# A nanobody against a MarR-type helix-turn-helix protein

The starting nanobody sat on a largely helical face of its target, an HTH MarR-type domain-containing protein from a Gemmatimonadota bacterium.

Target sequence: MLDRIITQVFDDALRSVGIGSAQLTMLALVASMEGLRAVEIGHMLEMEKSTVSRGLSVLRKRGWIHSVKGKKGPGQGIAVTDQGSKVLRRAGPIWRRAEEDATNVLGSEAMSSLKTAANSYLHLRAGS

Starting nanobody: EVQLVESGGGLVQAGGSLRLSCVASGITLGNGILAWYRQPPGNERDWVATIFRSFTRYADSVKGRFTVSRDNAKNTLYLQMNSLEPEDTATYYCWDLFYNIWGQGTLVTVSS

Co-folded model of the target and the binder:
């Protein structure tokens, strides 16, 4: 329940840029590391191949990423487009404001306690 | 306002080590995607390393020699550079992807 509330606050804030928080993370990884392949994204985010494939398909249809040829072997690398980069640059300030809004809605004491617990859990899951 | 400030650069002999720091203010680094880049003299800015949560990736040229890490209590990103080579000479920048902000850079010079 609480994890869904926190996720909803961020997704509502990012609505103006047309990206969910999970899609934003995937786009950011592509933009920060040249030529990532889908299997690498799946390992980093602990996502099944089908989930990665669907997420990348959405980003591609939006015109935010495109495929590039790998230089050494089989498989396609993934790169961000100019439009994808602009989306990322819009998202940063919005995401920070959403964190502030969540604090205001939940109260500072409740938010601090819940963020500590949620961050520990989310860090553990993201790392595993 | 949001700022990134790099430090720890300097002159070091080949084979030596340096640790670079990037201190953030105005943002919490812990939920960001953060990277180190470097710009060798007269060349374009090259990617060095990225950290996202507990995941790290490195350019092939630095893998095994450089380690990126983050101290959330100090809101600081680190780059530990070991076994430095003259080809590592560059201005090193930290970058926060979500805010698309760069620090001012810190110069590393590796002499042979």
């Amino acid at each position: 329940m609480l994890d869904r509330i926190i996720t909803q606050v961020f997704d509502d804030a990012l609505r103006s840029v047309g990206i969910g928080s999970a899609q934003l993370t995937m786009l950011a990884l592509v933009a920060s590391m040249e030529g990532l392949r889908a299997v690498e994204i799946g390992h980093m985010l602990e996502m099944e191949k089908s989930t990665v494939s669907r997420g990348l398909s959405v980003l591609r249809k939006r015109g935010w990423i495109h495929s590039v040829k790998g230089k050494k072997g089989p498989g396609q690398g993934i790169a961000v487009t100019d439009q994808g980069s602009k989306v990322l640059r819009r998202a940063g300030p919005i995401w920070r404001r959403a964190e502030e809004d969540a604090t205001n809605v939940l109260g500072s004491e409740a938010m601090s306690s819940l963020k500590t617990a949620a961050n520990s859990y989310l860090h553990l899951r993201a790392g595993s | 306002e949001v700022q990134l400030v790099e430090s720890g650069g300097g002159l070091v002999q080949a084979g030596g080590s340096l640790r670079l720091s990037c201190v953030a203010s105005g943002i919490t680094l812990g939920n960001g995607i953060l990277a180190w880049y470097r710009q060798p003299p007269g060349n374009e800015r090259d990617w060095v390393a990225t950290i996202f949560r507990s995941f790290t990736r490195y350019a092939d040229s630095v893998k095994g020699r450089f380690t990126v890490s983050r101290d959330n209590a100090k809101n600081t990103l680190y780059l530990q550079m070991n076994s430095l080579e003259p080809e590592d000479t560059a201005t090193y920048y930290c970058w926060d992807l979500f805010y698309n902000i760069w620090g001012q850079g810190t110069l590393v010079t590796v002499s042979s």

With each chain numbered sequentially, binder I33, W95, L97 and F98 covered the target helix spanning L24 to S32. CDR2 lay against target M33, M44 and L45, with binder R57 forming a salt bridge to target E40, while CDR3 reached target R89, W95 and R96. All structures and binding changes described here are computational predictions, not observations.

## CDR2 and CDR3 on the target helices

Step 1 made F55→H + L97→D in the binder, where F55 had touched target M44 and L97 target A28, A31 and S32. The variant ranked lower and could not be placed reliably. Burying a carboxylate against alanines may have been costly.

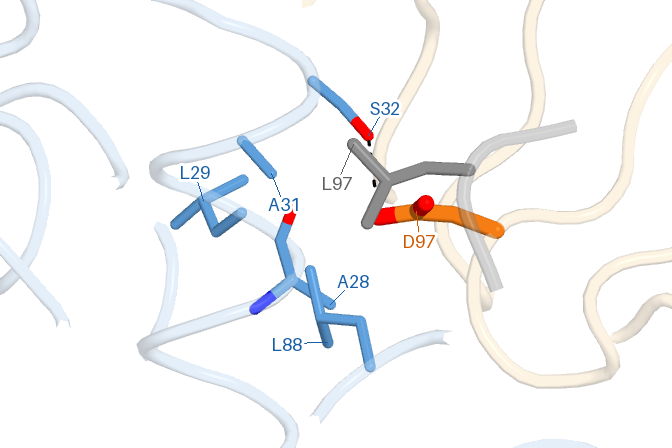
L97→D beside target A28, A31 and S32, with the old side chain gray, the new one orange and target residues blue. In every panel, a dashed line is a polar contact in that particular model; the discussion ignores those that don't recur across predictions.

Step 2 tried I27→D + Y99→K. I27 had no stable partner, and Y99 rested on target R96. The ranking was essentially unchanged. In a shifted pose, D27 paired with target K115 and K99 with target E99, but D27's proximity to that glutamate and lost packing elsewhere may have cancelled the benefit.

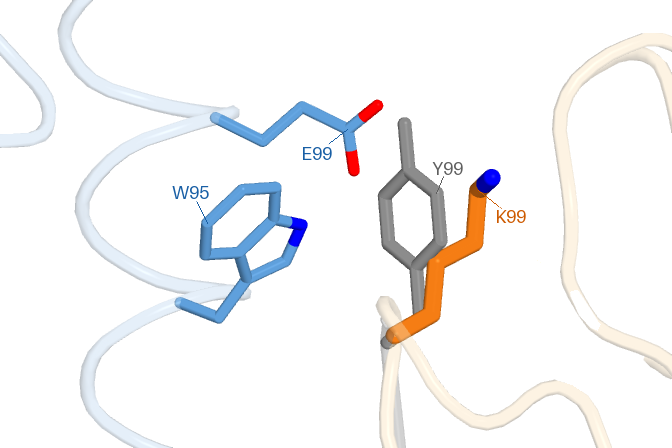
Y99→K near target W95 and E99, with the old binder overlaid on the new pose.

Step 3 combined N31→Y + T50→S + S54→Y + L97→V. N31 and S54 lacked steady contacts, T50 met target M33, and L97 covered target A28, A31 and S32. This design ranked higher and became the current lead. The pose shifted: Y54 hydrogen-bonded to target H123 and lay against it and A126, S50 bonded to the target S32 backbone, V97 kept A28 and S32, and Y31 grazed the surface. The added contacts plausibly helped, though no substitution was isolated.

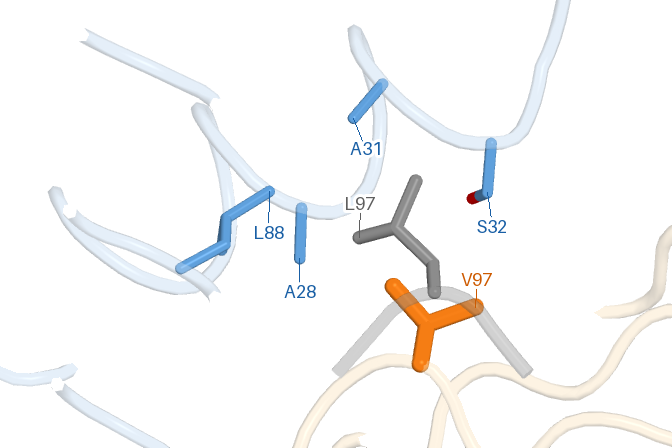
L97→V beside target A28, A31 and S32.

## The patch around target M44 and L45

In step 4, Y31→L + F52→L replaced a tyrosine skimming target A118 and N119 and a ring lying on target L29, M44 and L45. Predicted affinity was far lower, with no dependable pose. Leucine may have filled that hydrophobic patch poorly.

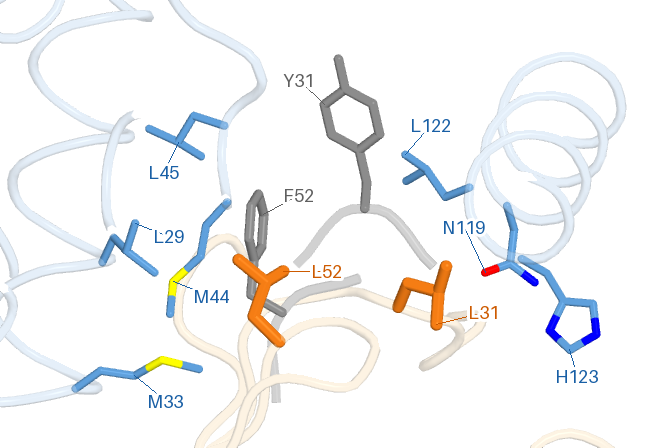
F52→L + Y31→L near target L29, M44, L45 and N119.

Step 5, Y31→F + F52→L, altered the same contacts. It too ranked far lower and lacked a credible pose. Keeping a ring at 31 made no evident difference, casting suspicion on the shared F52→L.

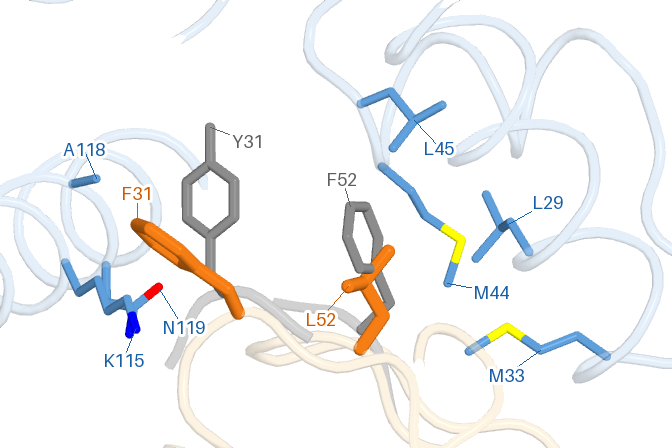
Y31→F + F52→L near target L29, M44, L45 and A118.

Step 6 introduced R53→S + N100→E. R53 had bonded to the target M44 backbone and touched L122, while N100 met target R89. The ranking fell sharply, and no reliable complex emerged. Serine probably lacked arginine's reach, and a glutamate near R89 did not compensate.

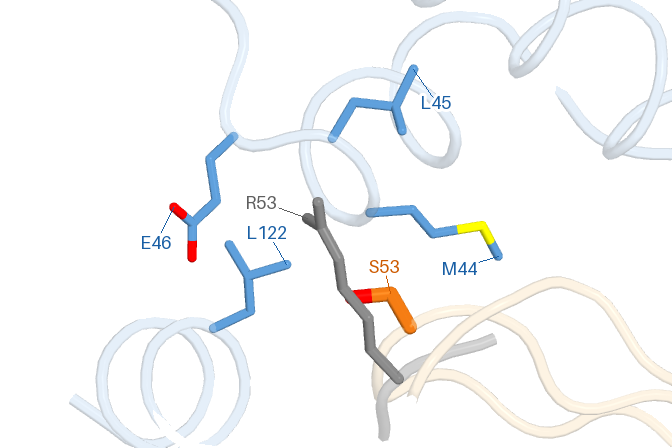
R53→S near target M44 and L122, with the variant overlaid on the earlier pose.

Step 7, F52→Q + V97→H, changed the residues covering target L29, M44 and L45 and target A28 and S32, respectively. The variant ranked much lower, its placement uncertain. Both substitutions put polar groups on largely nonpolar surfaces, a likely penalty.

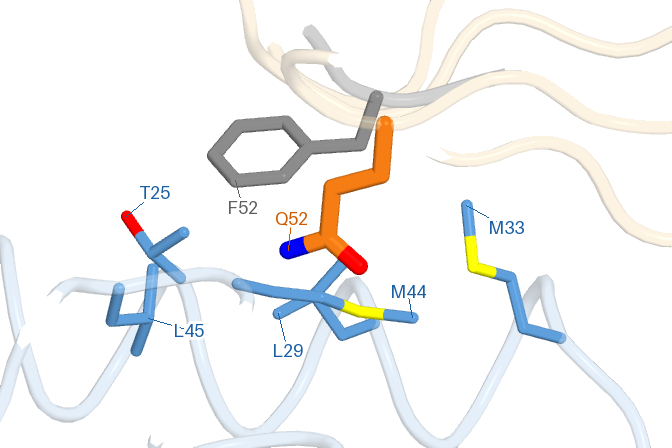
F52→Q near target L29, M44 and L45, with the variant overlaid on the earlier pose.

## The helix and loop around target S32

Step 8 made I33→L + S50→T + R53→G + V97→T. I33 had touched target A28 and L29, S50 target S32 and M33, R53 target M44 and L122, and V97 target A28 and S32. Predicted affinity dropped steeply, and no pose was trustworthy. Losing R53, as in step 6, or altering the fit around A28 could have been responsible.

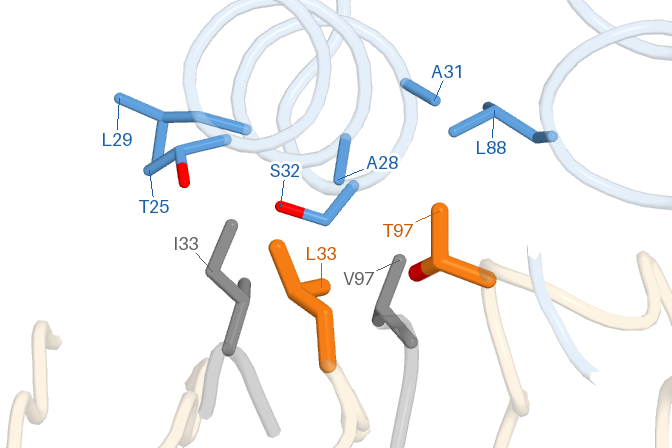
I33→L + V97→T beside target A28, L29 and S32.

Step 9 tested S50→R + F55→S + F98→L. S50 had bonded to target S32, F55 lay on target H43 and M44, and F98 spanned target L24, T25, A28 and W95. The design ranked far lower, without a settled pose. Arginine may have crowded position 50, but the cause remained unresolved.

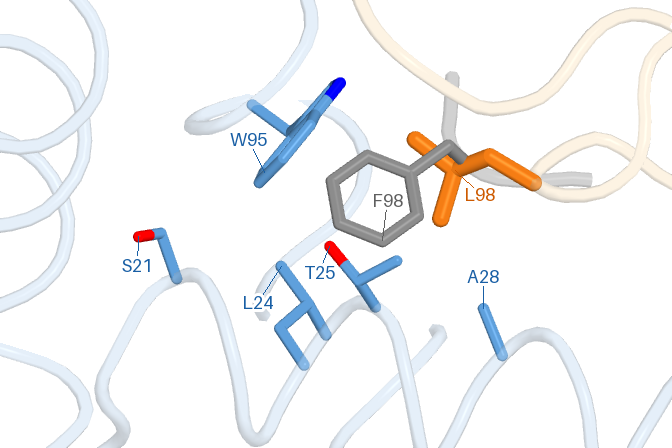
F98→L among target L24, T25, A28 and W95.

Step 10 combined S50→K + Y54→R + F98→L + Y99→F. S50 and F98 sat as just described, Y54 engaged target H123 and A126, and Y99 target W95, R96 and E99. Predicted affinity stayed about level. K50 kept the backbone bond, R54 paired with target E46, L98 retained target L24 and A28, and F99 preserved the packing. The salt bridge perhaps offset lost contacts; evidently F98→L could be accommodated.

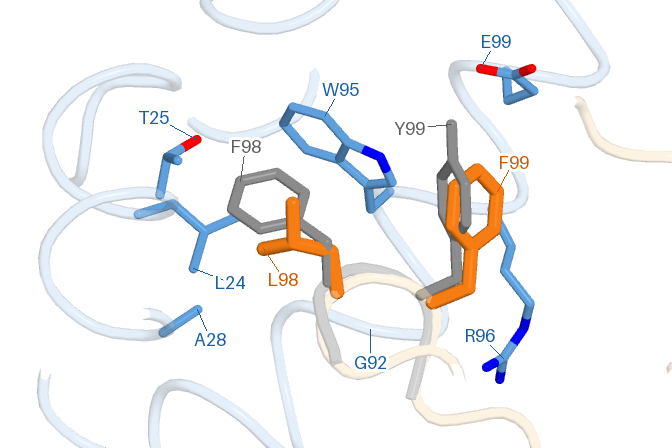
F98→L + Y99→F near target L24, A28, W95 and R96.

In step 11, S50→E + Y99→D replaced the serine bonded to target S32 and the ring against target W95, R96 and E99. This ranked far lower, with no convincing placement. Carboxylates might have been repelled by the S32 backbone carbonyl and by target E99.

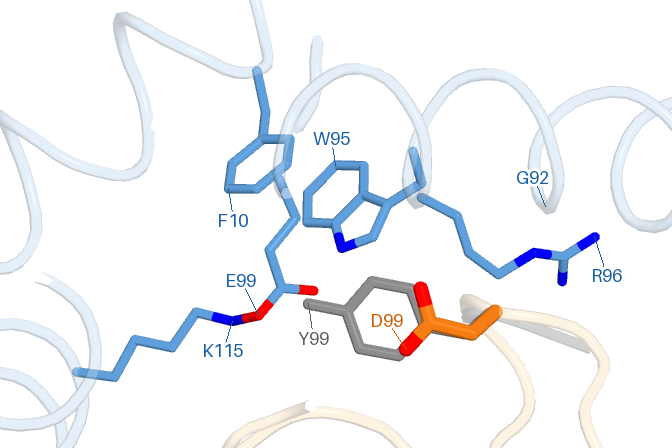
Y99→D near target W95, R96 and E99, with the variant overlaid on the earlier pose.

Step 12 made Y31→N + S50→T + F52→Y, at positions brushing target A118 and N119, holding target S32 and M33, and covering target L29, M44 and L45, respectively. Predicted affinity was higher, making this the current lead. T50 and Y52 preserved their predecessors' contacts, while N31 had none. Binder Y37 gained a bond to the target A31 backbone and R53 a salt bridge to target E46, possibly outweighing Y54's weakened hold on H123. Tyrosine at 31 appeared dispensable, further implicating F52→L in steps 4 and 5.

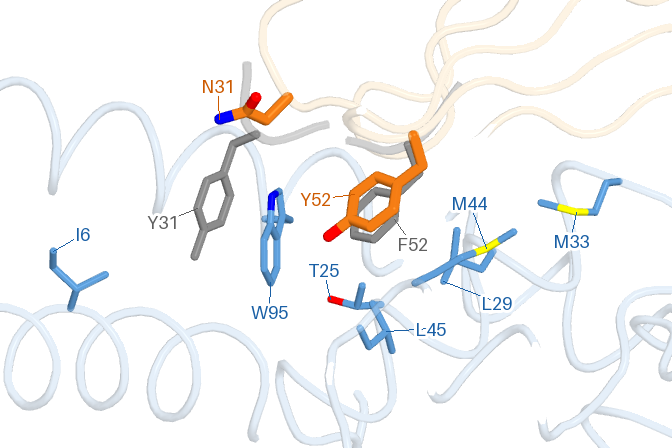
F52→Y + Y31→N with target L29, M44 and L45.

## The charged borders of the interface

Step 13 tried R53→G + R57→Y + F98→P + N100→F. The arginines had paired with target E46 and E40, F98 lay between target L24, T25, A28 and W95, and N100 touched target R89. The variant ranked much lower. Y57 met target M44 and F100 target S85, L88 and R89, but G53 and P98 made only glancing contact. Losing the salt bridges and the ring at 98 probably outweighed the new packing.

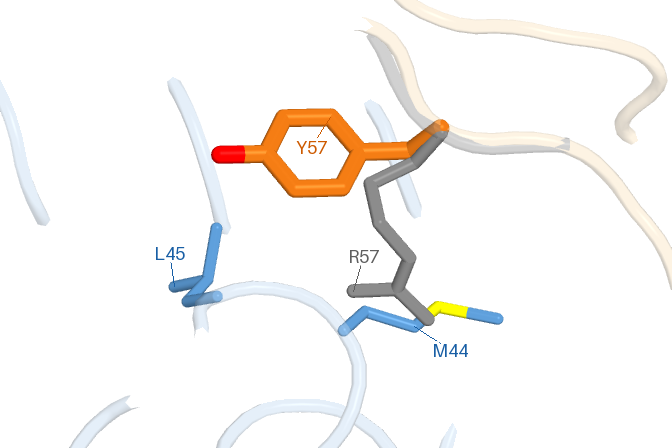
R57→Y beside target M44 and L45, with the old binder overlaid on the new pose.

Step 14 introduced A35→M + Y52→F + F55→E + Y99→T. A35 had grazed target S32, Y52 and F55 flanked target M44, and Y99 touched target R96. Predicted affinity was far lower. The binder adopted a different pose, with M35 on target L29, F52 disengaged, and E55 and T99 scarcely in contact. Since F52 had served earlier leads, the other substitutions seemed likelier causes.

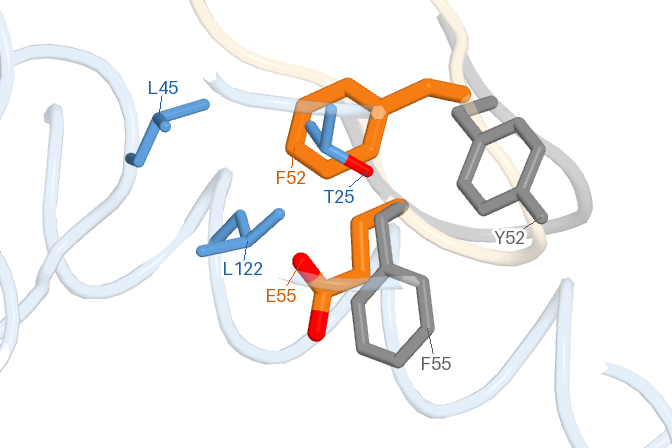
Y52→F + F55→E near target T25, L45 and L122, with the old binder overlaid on the new pose.

Step 15 made F55→S + D96→E. F55 had rested on target H43 and M44, whereas D96 had no consistent partner. The pair ranked higher and gave the next current lead. S55 still touched M44, E96 formed a salt bridge with target R96, and binder T28's backbone bonded to that same arginine. Glutamate's extra reach offered a plausible explanation, although serine's share was unknown.

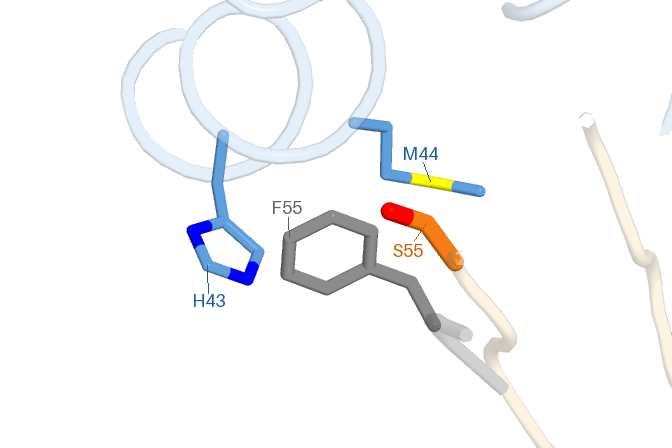
F55→S beside target H43 and M44.

## CDR1 and CDR3 around target R96

Step 16 tested G30→A + V97→W + F98→L. G30 had skimmed target R96, V97 met target A28 and S32, and F98 spanned target T25, A28, G92, W95 and R96. The design ranked lower. A30 reached target N119, W97 target A31, S32 and L88, and L98 target L24 and W95. The pose shifted, perhaps pushed by tryptophan's bulk, breaking the bonds from binder T28 and Y37.

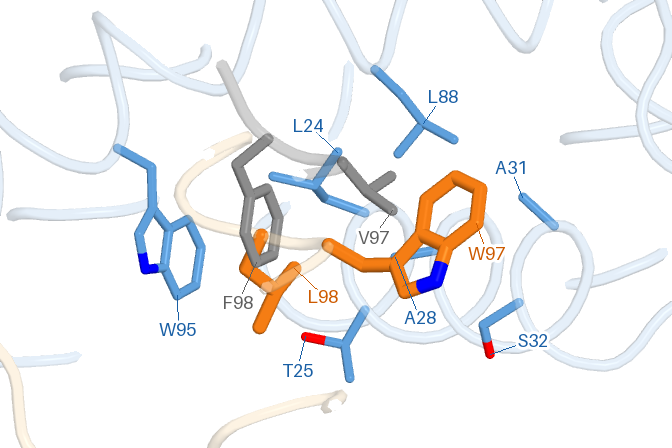
F98→L + V97→W near target L24, A31, S32, L88 and W95.

Step 17 combined I33→P + L34→S + E96→D + Y99→N. I33 had covered target A28 and L29, L34 had no steady contact, E96 paired with target R96, and Y99 engaged target P93, R96 and E100. Predicted affinity was lower. In the shifted pose, P33 kept its partners and N99 bonded to R96, while S34 and D96 stayed disengaged. The missing salt bridge and tyrosine packing likely contributed.

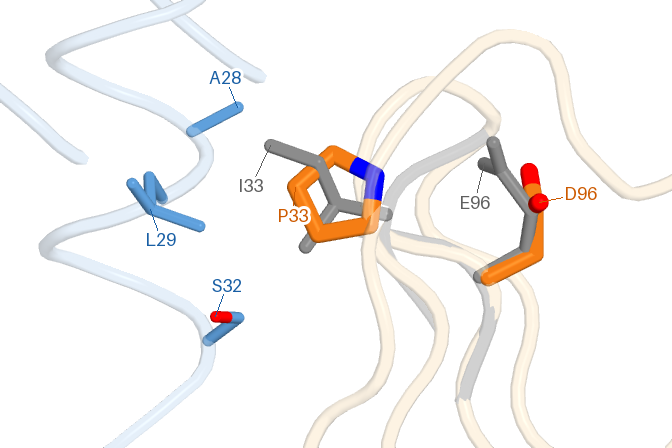
I33→P + E96→D with target A28, L29 and S32, the old binder overlaid on the new pose.

Step 18, F98→P + Y99→N + N100→I, replaced the rings flanking target R96 and the asparagine on target R89. The ranking dropped a long way. P98 touched target L24 and W95, N99 target R96, and I100 target L88 and R89, but the pose moved and binder E96 lost its salt bridge. Removing both rings may have unseated CDR3.

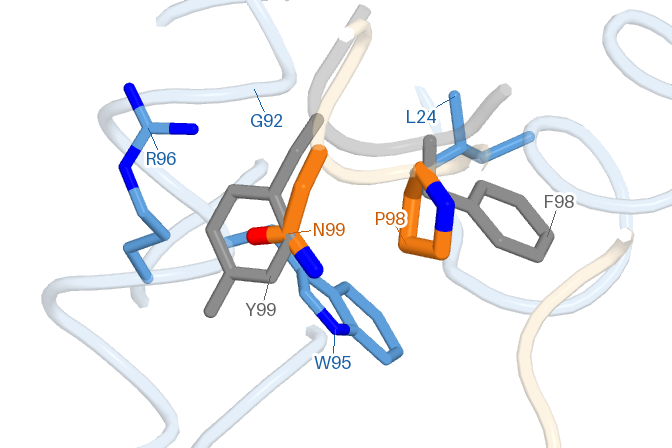
F98→P + Y99→N near target L24, W95 and R96, with the old binder overlaid on the new pose.

Step 19 made T28→E + S55→L, where T28's backbone had bonded to target R96 and S55 touched target M44. This variant ranked lower. L55 kept M44 and E28 paired with target K115, but the bonds from binder positions 28 and 96 to R96 disappeared, apparently an unfavorable exchange.

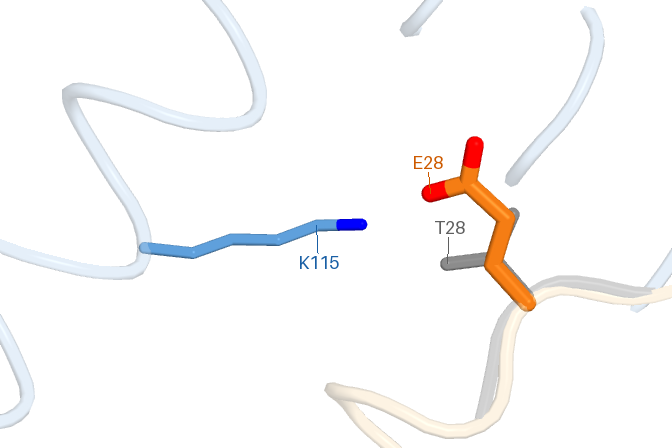
T28→E beside target K115, with the old binder overlaid on the new pose.

## What the target wants from a binder

The step 15 design was the overall best, ranking far higher than the start with a confidently predicted interface. It carried F52→Y + S54→Y + F55→S + D96→E + L97→V.

Final nanobody: EVQLVESGGGLVQAGGSLRLSCVASGITLGNGILAWYRQPPGNERDWVATIYRYSTRYADSVKGRFTVSRDNAKNTLYLQMNSLEPEDTATYYCWEVFYNIWGQGTLVTVSS

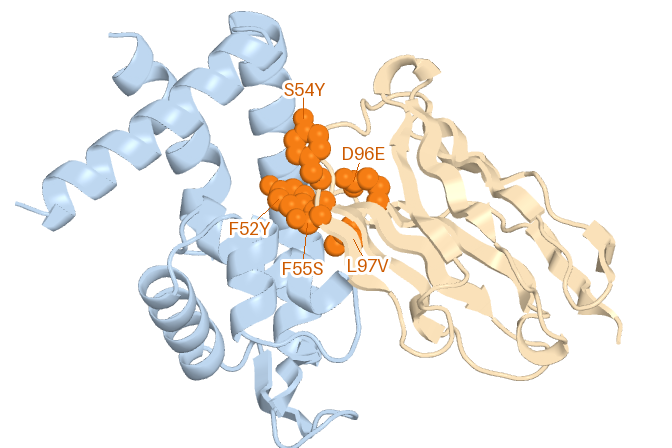
The final complex, with the target pale blue, the binder pale orange and side chains differing from the start as orange spheres.

The predictions favor aliphatic residues, I33 and V97, over target A28, L29 and S32, and an aromatic ring at binder 52 against target L45. Binder Y37, W47 and T50 supplied hydrogen bonds to the target S32 backbone, with W95 packed alongside. Around target R96, they favor glutamate at binder 96, the backbone bond from T28, and rings at 98 and 99, although L98 and K99 each appeared in a design that held its rank. Arginine at 57 suited target E40, and serine sufficed at 55.

Because substitutions were always grouped, the warnings are inferences. The predictions disfavor nonaromatic residues at binder 52, small ones at 53, polar or very bulky ones at 97, proline at 98 and short polar ones at 99. They also caution against gaining a peripheral salt bridge at the expense of the hold on target R96.